# Side-chain swaps in a minibinder against an OB domain-containing protein

The target was an OB domain-containing protein.

Target sequence: MALQVRVSELKRGVKHVVVEGVVRDMGPVKEFQLPEPLEPARYATATLADDSGEIKLTLWNYDMEGVEAGKRIRVEDGYVTSFKGRLQLNVGFTGRVVLLGAT

Starting binder sequence: NEEVERLFKVVDENAGTIKKALEKFPDDPMAFKIVLDYNLEKYQGVVVGEKVDKIVEVFVLSLVEALKQGEDIDRKDIVEILRASLEVVENQ

Backbone model:
């Protein structure tokens, strides 16, 4: 069961969260071409914010579609990792990004 | 535990690939960790929970440092760096 949480409640290692917020910015798309069996990856890092805080959001391939600064989104089935004390919200294995208010 | 054992298996099986990938991007270890985490979760069936996330962070930082020092590291060395990273996390 997915748990909707506020950005300030996110901690390294939480899984299966639902997070809503507004995209503040969208960084450049980066591409890592890894040799097999590791699949090549295309991702961008965005900043997702709600009224409790902000967090870096990693968006992969299809998850980037339609996401841009100013859009309100919901990350379904997210998980949180960390690097050098900075948290990253990620879209889980079965998760998705839902564009809110985009019609 | 089971997820740590899976992590070791994946790294052991892919050590050369991991080294080659990091050698292309030695100046951006955060980007490398992001890509590695993605591959672990999506394609290798390794759940990146708190413990795995900590181990992988220490592993990436240690591997980058070894490569920057010009060390000639092989598959066995990469696995031993991972084992040392586990020890660091377990002693925190």
């Amino acid at each position: 069961m997915a748990l909707q949480v506020r950005v300030s409640e996110l901690k390294r290692g939480v899984k299966h969260v639902v997070v809503e917020g507004v995209v503040r910015d969208m960084g450049p798309v980066k591409e890592f071409q890894l040799p097999e069996p590791l699949e090549p990856a295309r991702y961008a890092t965005a900043t997702l914010a709600d009224d409790s805080g902000e967090i870096k959001l990693t968006l992969w391939n299809y998850d980037m579609e339609g996401v841009e600064a100013g859009k309100r989104i919901r990350v379904e089935d997210g998980y949180v990792t960390s690097f050098k004390g900075r948290l990253q919200l990620n879209v889980g294995f079965t998760g998705r990004v839902v564009l809110l208010g985009a019609t | 535990n089971e997820e740590v054992e899976r992590l070791f298996k994946v790294v052991d099986e892919n050590a050369g690939t991991i080294k080659k990938a990091l050698e292309k991007f030695p100046d951006d270890p955060m980007a490398f960790k992001i890509v590695l985490d993605y591959n672990l979760e999506k394609y290798q069936g390794v759940v990146v929970g708190e413990k795995v996330d900590k181990i992988v962070e220490v592993f990436v930082l240690s591997l980058v440092e070894a490569l920057k020092q010009g060390e000639d590291i092989d598959r066995k060395d990469i696995v031993e760096i991972l084992r040392a990273s586990l020890e660091v996390v377990e002693n925190q």

All structures and outcomes described here came from computation, and none was measured in an experiment.

## Helix contacts around target Phe83, Arg12 and Phe32

The first variant changed binder proline 29 to valine, aspartate 53 to serine and leucine 61 to phenylalanine, and it scored below the starting design. Pro29 in helix 2 and Leu61 in helix 3 had both rested against target Phe83. Asp53, also in helix 3, had formed a salt bridge with target Arg12 and a hydrogen bond to the backbone of target Ser82. The variant could not be placed reliably on the target. Losing the charge pair was a plausible cause, although the three swaps could not be separated.

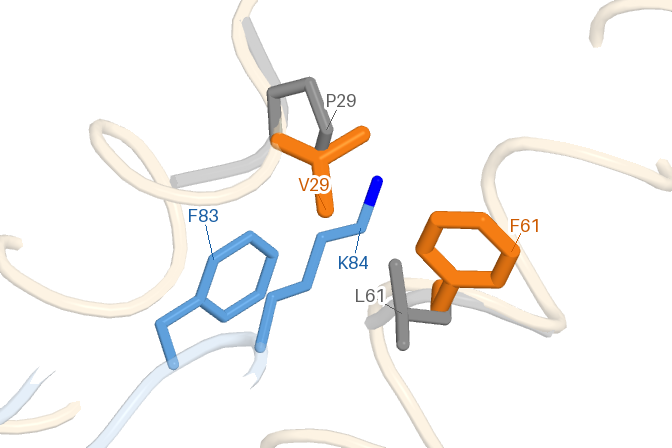
Leucine 61 to phenylalanine and proline 29 to valine, overlaid on the earlier pose near target Phe83 and Lys84, with old side chains gray, new ones orange and target residues blue. Each close-up shows one of several predicted models, with close polar atoms joined by dashes; the discussion ignores those that don't recur across predictions.

Changing glutamate 57 to histidine in binder helix 3 had a negative predicted effect. Glu57 had paired with Arg12, lain against Phe83 and hydrogen bonded to the Lys84 backbone, all on the target. No dependable pose emerged with histidine, whose mostly neutral ring was probably a poor substitute for a carboxylate beside arginine.

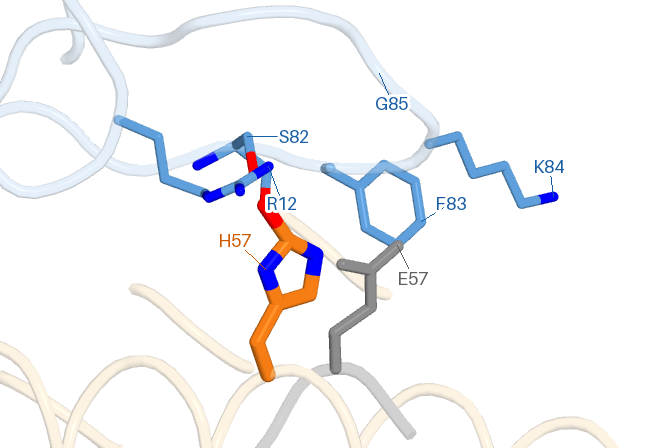
Glutamate 57 to histidine, with target Arg12, Ser82, Phe83 and Lys84.

A variant combining aspartate 28 to serine, aspartate 37 to asparagine and glutamate 50 to serine came out behind the start in the prediction. In the binder, loop residue Asp28 had formed a salt bridge with target Lys30, Asp37 in helix 2 had grazed target Tyr79 and Thr81, and Glu50 in helix 3 had leaned on target Arg12. The new arrangement was uncertain. Removing three negative charges may have made the binder a poorer match for these basic target residues.

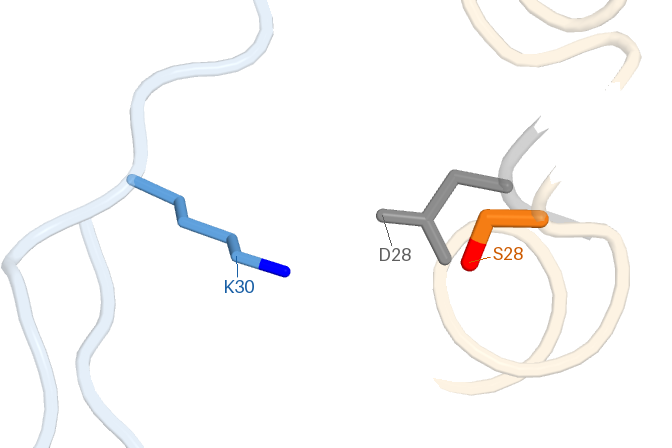
Aspartate 28 to serine, overlaid on the earlier pose beside target Lys30.

Swapping alanine 31 to tryptophan in binder helix 2 scored below the start. The alanine methyl group had sat against target Phe32, and the variant gave no trustworthy pose. The much larger indole ring probably lacked room where the helix ran close to the target.

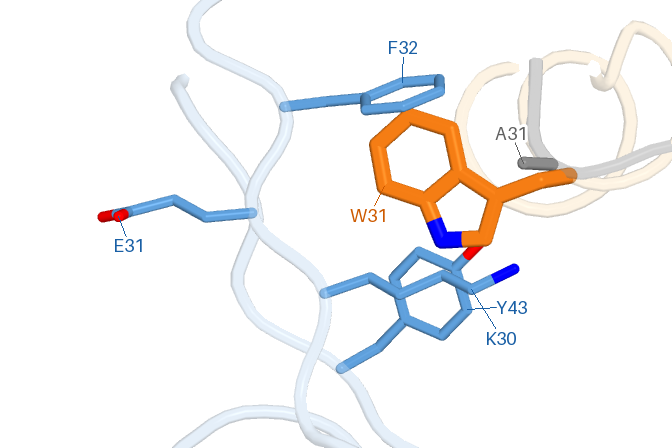
Alanine 31 to tryptophan, overlaid on the earlier pose near target Lys30, Phe32 and Tyr43.

For aspartate 28 to glutamine, glutamate 41 to tyrosine and aspartate 53 to serine together, the predicted effect was negative. These swaps removed the binder's charged partners for target Lys30 and, at position 53, Arg12. They also put a bulky ring in helix 2 where Glu41 had met target Tyr79. Without a reliable model of the complex, any of them could have been responsible.

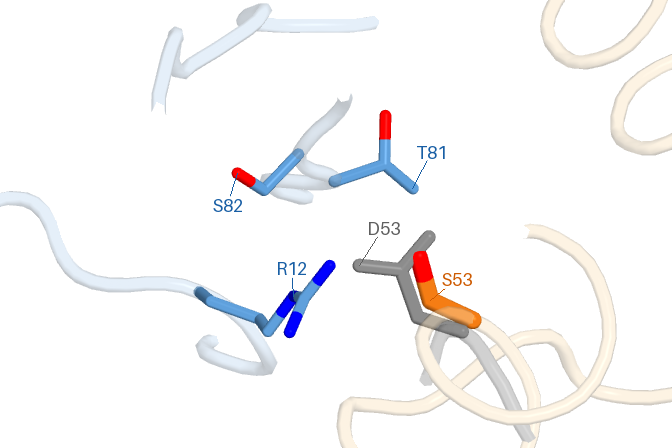
Aspartate 53 to serine, overlaid on the earlier pose near target Arg12, Thr81 and Ser82.

The next variant carried threonine 17 to serine, lysine 42 to tryptophan and aspartate 53 to glutamine, and it came out behind the start. Binder Thr17 in helix 1 had touched target Pro35 and Leu38 and hydrogen bonded to the Glu36 backbone, while binder Lys42 in helix 2 had lain along target Phe93. The new contacts could not be established. Glutamine can hydrogen bond but cannot replace the charge of Asp53, which offered one possible explanation. The starting design remained the best design so far.

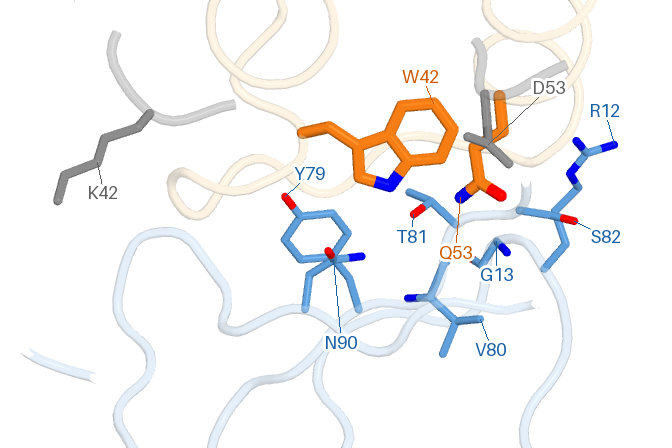
Aspartate 53 to glutamine and lysine 42 to tryptophan, overlaid on the earlier pose with target Arg12, Tyr79, Thr81 and Ser82.

## The binder loop facing target Tyr79 and Thr81

Changing valine 48 to phenylalanine, in the loop between binder helices 2 and 3, scored far above the start. Valine had only brushed target Tyr79 and Thr81, whereas phenylalanine packed against both, suggesting that the ring filled space the smaller side chain could not. Elsewhere, binder Glu3 gained a salt bridge with target Lys15, and binder Glu41 gained contact with target Gly92 and a hydrogen bond to the Phe93 backbone. Binder Asp28 lost its salt bridge with target Lys30. Phe48 was carried forward.

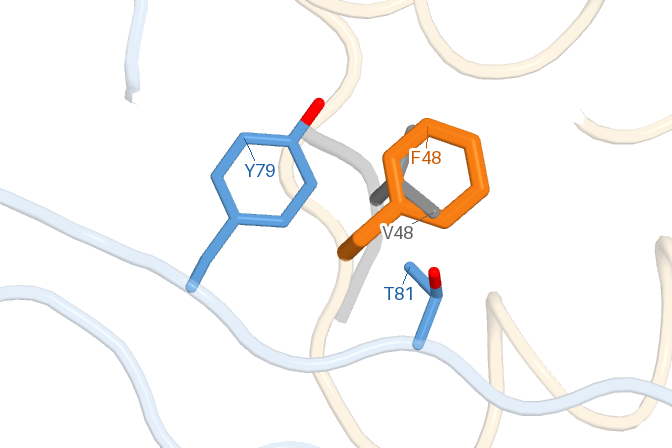
Valine 48 to phenylalanine, with target Tyr79 and Thr81.

On that background, proline 29 to glutamine, phenylalanine 48 to tyrosine and valine 60 to leucine had a strongly negative predicted effect. Binder Pro29 had rested on target Phe83, which Val60 in helix 3 had just reached. The variant had no credible pose. The added hydroxyl at position 48 may have fitted poorly against target Tyr79 and Thr81, but disruption around Phe83 was equally possible.

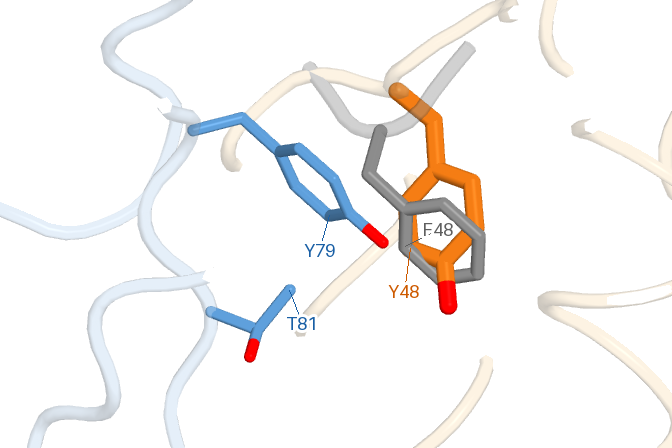
Phenylalanine 48 to tyrosine, overlaid on the earlier pose beside target Tyr79 and Thr81.

## Binder helices 1 and 2 and the target's loops

With methionine 30 to aspartate in helix 2, the binder came out behind the best design so far. Met30 had packed against target Phe83 and Arg86. Aspartate kept the Phe83 contact but left Arg86 and formed a salt bridge with target Lys84. Binder Lys33 also lost its hydrogen bond to the target Ser82 backbone. These losses apparently outweighed the gains, which included a restored pairing of binder Asp28 with target Lys30 and packing of binder Val60 and Leu61 on target Phe83 and Lys84, respectively.

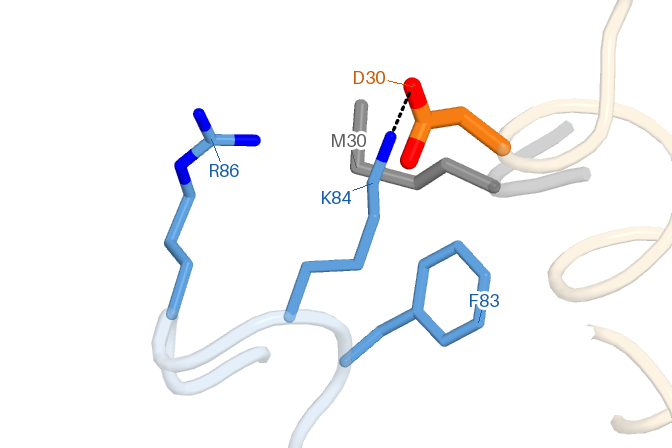
Methionine 30 to aspartate, with target Phe83, Lys84 and Arg86.

The predicted effect of lysine 42 to arginine in binder helix 2 was positive. Both side chains lay against target Phe93, so the contacts did not explain the gain. The flat guanidinium group may have suited the aromatic ring better than the lysine amine did. Arg42 was kept.

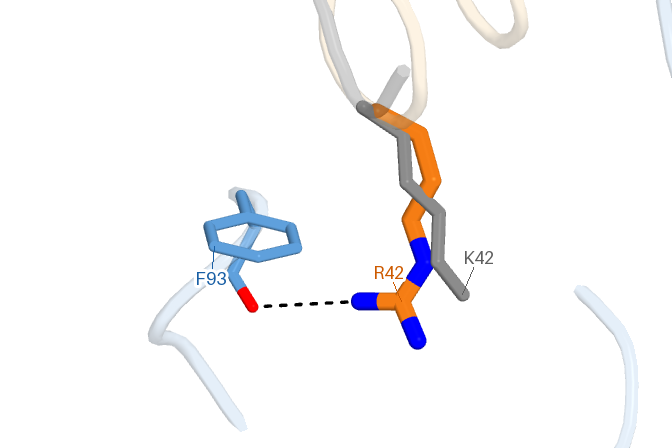
Lysine 42 to arginine, with target Phe93.

A variant with alanine 21 to leucine, methionine 30 to glutamate and asparagine 39 to lysine came out ahead in the prediction. In binder helix 1, Leu21 reached target Pro35, where alanine had made no lasting contact. Glu30 stayed against target Phe83 and formed a salt bridge with target Arg86, which the shorter aspartate had not done. In helix 2, Asn39 had only skimmed target Leu34 and Leu38, whereas Lys39 packed against Leu34 and hydrogen bonded to the target backbone at Pro35 and Glu36.

Nearby, target Glu36 gained a hydrogen bond from binder Thr17 and a salt bridge with binder Lys20, and binder Tyr43 gained a hydrogen bond to target Glu39. Longer reach and better charge pairing may both have helped, but no single swap could be credited. All three were carried forward.

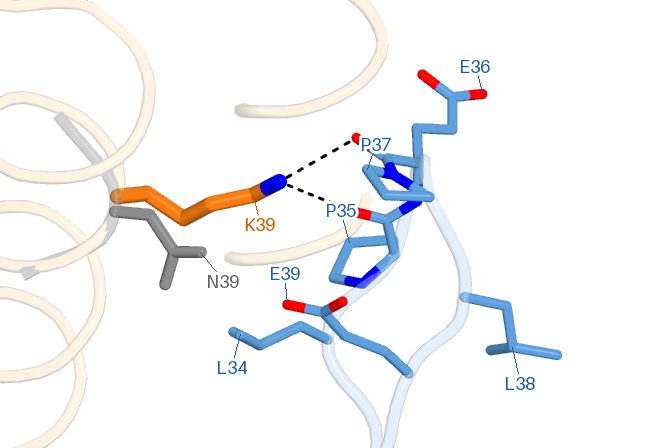
Asparagine 39 to lysine, with the target segment from Leu34 to Glu39.

## Contacts at target Arg12, Leu34, Trp60 and Phe93

Changing lysine 54 to glutamate in binder helix 3 left the prediction about level with the best design so far. Either residue rested against target Arg12, and the glutamate formed no salt bridge despite its complementary charge. Lys54 was retained.

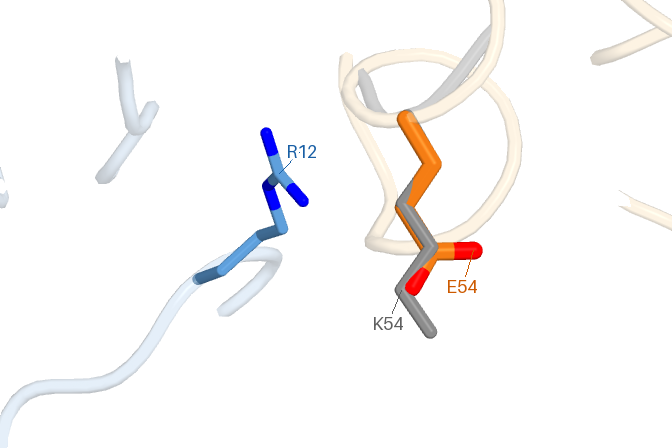
Lysine 54 to glutamate, with target Arg12.

The predicted effect of binder lysine 39 to tyrosine was roughly neutral. Tyrosine lay against target Leu38 in place of the lysine's Leu34 contact and backbone hydrogen bonds. Binder Lys20 lost its salt bridge with target Glu36, and binder Tyr43 lost its packing on target Glu39. The ring's new contact may have offset these losses. The swap was not adopted.

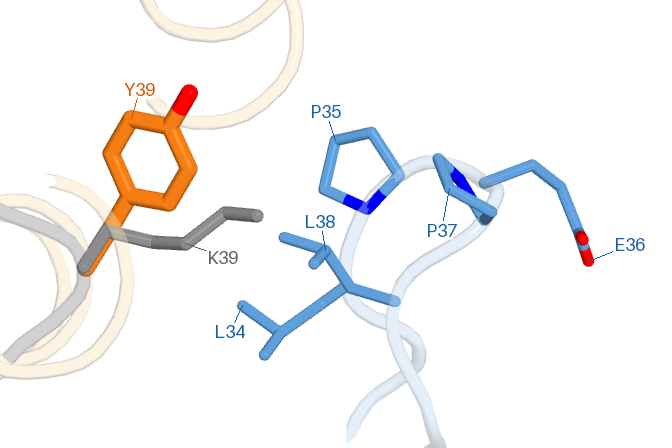
Lysine 39 to tyrosine, with the target segment from Leu34 to Leu38.

Swapping tyrosine 38 to aspartate in binder helix 2 scored about the same as the best design so far. Tyr38 had touched target Leu34 and Trp60 and hydrogen bonded to Asn61, and aspartate kept only the Trp60 contact. Binder Lys39 lost its bond to target Pro35, and binder Tyr43 its packing on target Glu39. A new hydrogen bond from binder Arg42 to the target Val91 backbone may have compensated in part. Tyr38 stayed.

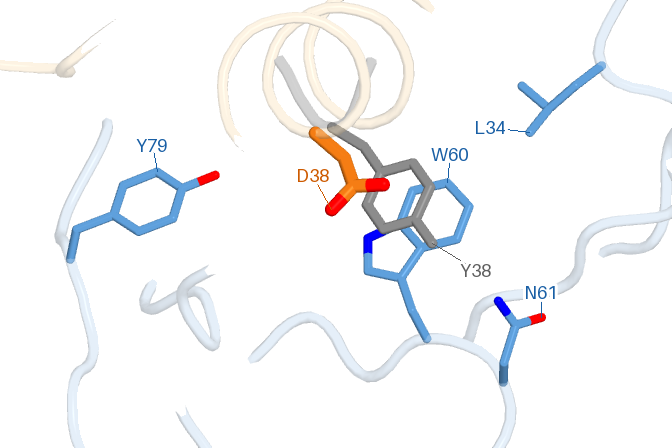
Tyrosine 38 to aspartate, with target Leu34, Trp60, Asn61 and Tyr79.

With glutamate 41 to tryptophan in helix 2, the binder came out far behind in the prediction. Tryptophan still touched target Tyr79, Gly92 and Phe93, but the hydrogen bond to the Phe93 backbone disappeared. A carboxylate can accept a bond from a backbone amide and an indole cannot replace it in that role, so this polar contact probably mattered, although bulk may also have contributed.

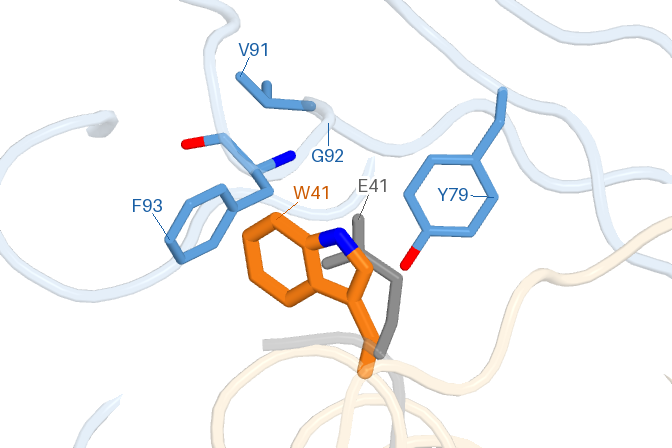
Glutamate 41 to tryptophan, with target Tyr79, Val91, Gly92 and Phe93.

Changing aspartate 53 to tyrosine in binder helix 3 scored far below the best design so far. Tyrosine lay against target Arg12 and Gly13 but gave up the Arg12 salt bridge, the Thr81 contact and the Ser82 backbone hydrogen bond. Target Arg12 also lost its contacts with binder Glu50 and Lys54 and its salt bridge with binder Glu57, suggesting that the ring disrupted the whole cluster. New polar contacts from binder Asp28, Glu30 and Glu57 to target Lys30, Gln88 and Ser82, respectively, did not make up the difference.

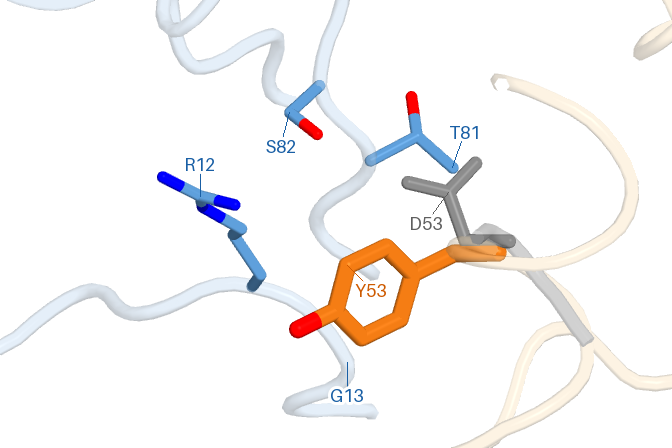
Aspartate 53 to tyrosine, with target Arg12, Gly13, Thr81 and Ser82.

## The whole interface

The best design overall carried alanine 21 to leucine, methionine 30 to glutamate, asparagine 39 to lysine, lysine 42 to arginine and valine 48 to phenylalanine. It scored far above the start, and its interface was predicted with confidence.

Final binder sequence: NEEVERLFKVVDENAGTIKKLLEKFPDDPEAFKIVLDYKLERYQGVVFGEKVDKIVEVFVLSLVEALKQGEDIDRKDIVEILRASLEVVENQ

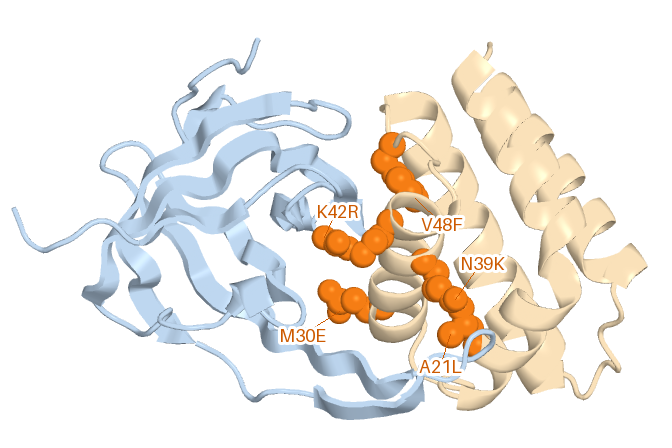
The final complex, with the target pale blue, the binder pale orange and the side chains that differ from the start as orange spheres.

The predictions favored a binder with phenylalanine at position 48 against target Tyr79 and Thr81, and arginine at 42 against target Phe93. They also favored acidic side chains at binder positions 53 and 57 for target Arg12 and the backbone at Ser82 and Lys84, and glutamate at 41 for the target Phe93 backbone. Binder Leu21, Glu30 and Lys39 were favored as a set, engaging the target's Pro35 loop and Arg86. Binder positions 38, 39 and 54 each tolerated a very different residue. The predictions argued against tryptophan at 31, a short aspartate at 30, and rings in place of the carboxylates at 41, 53 and 57.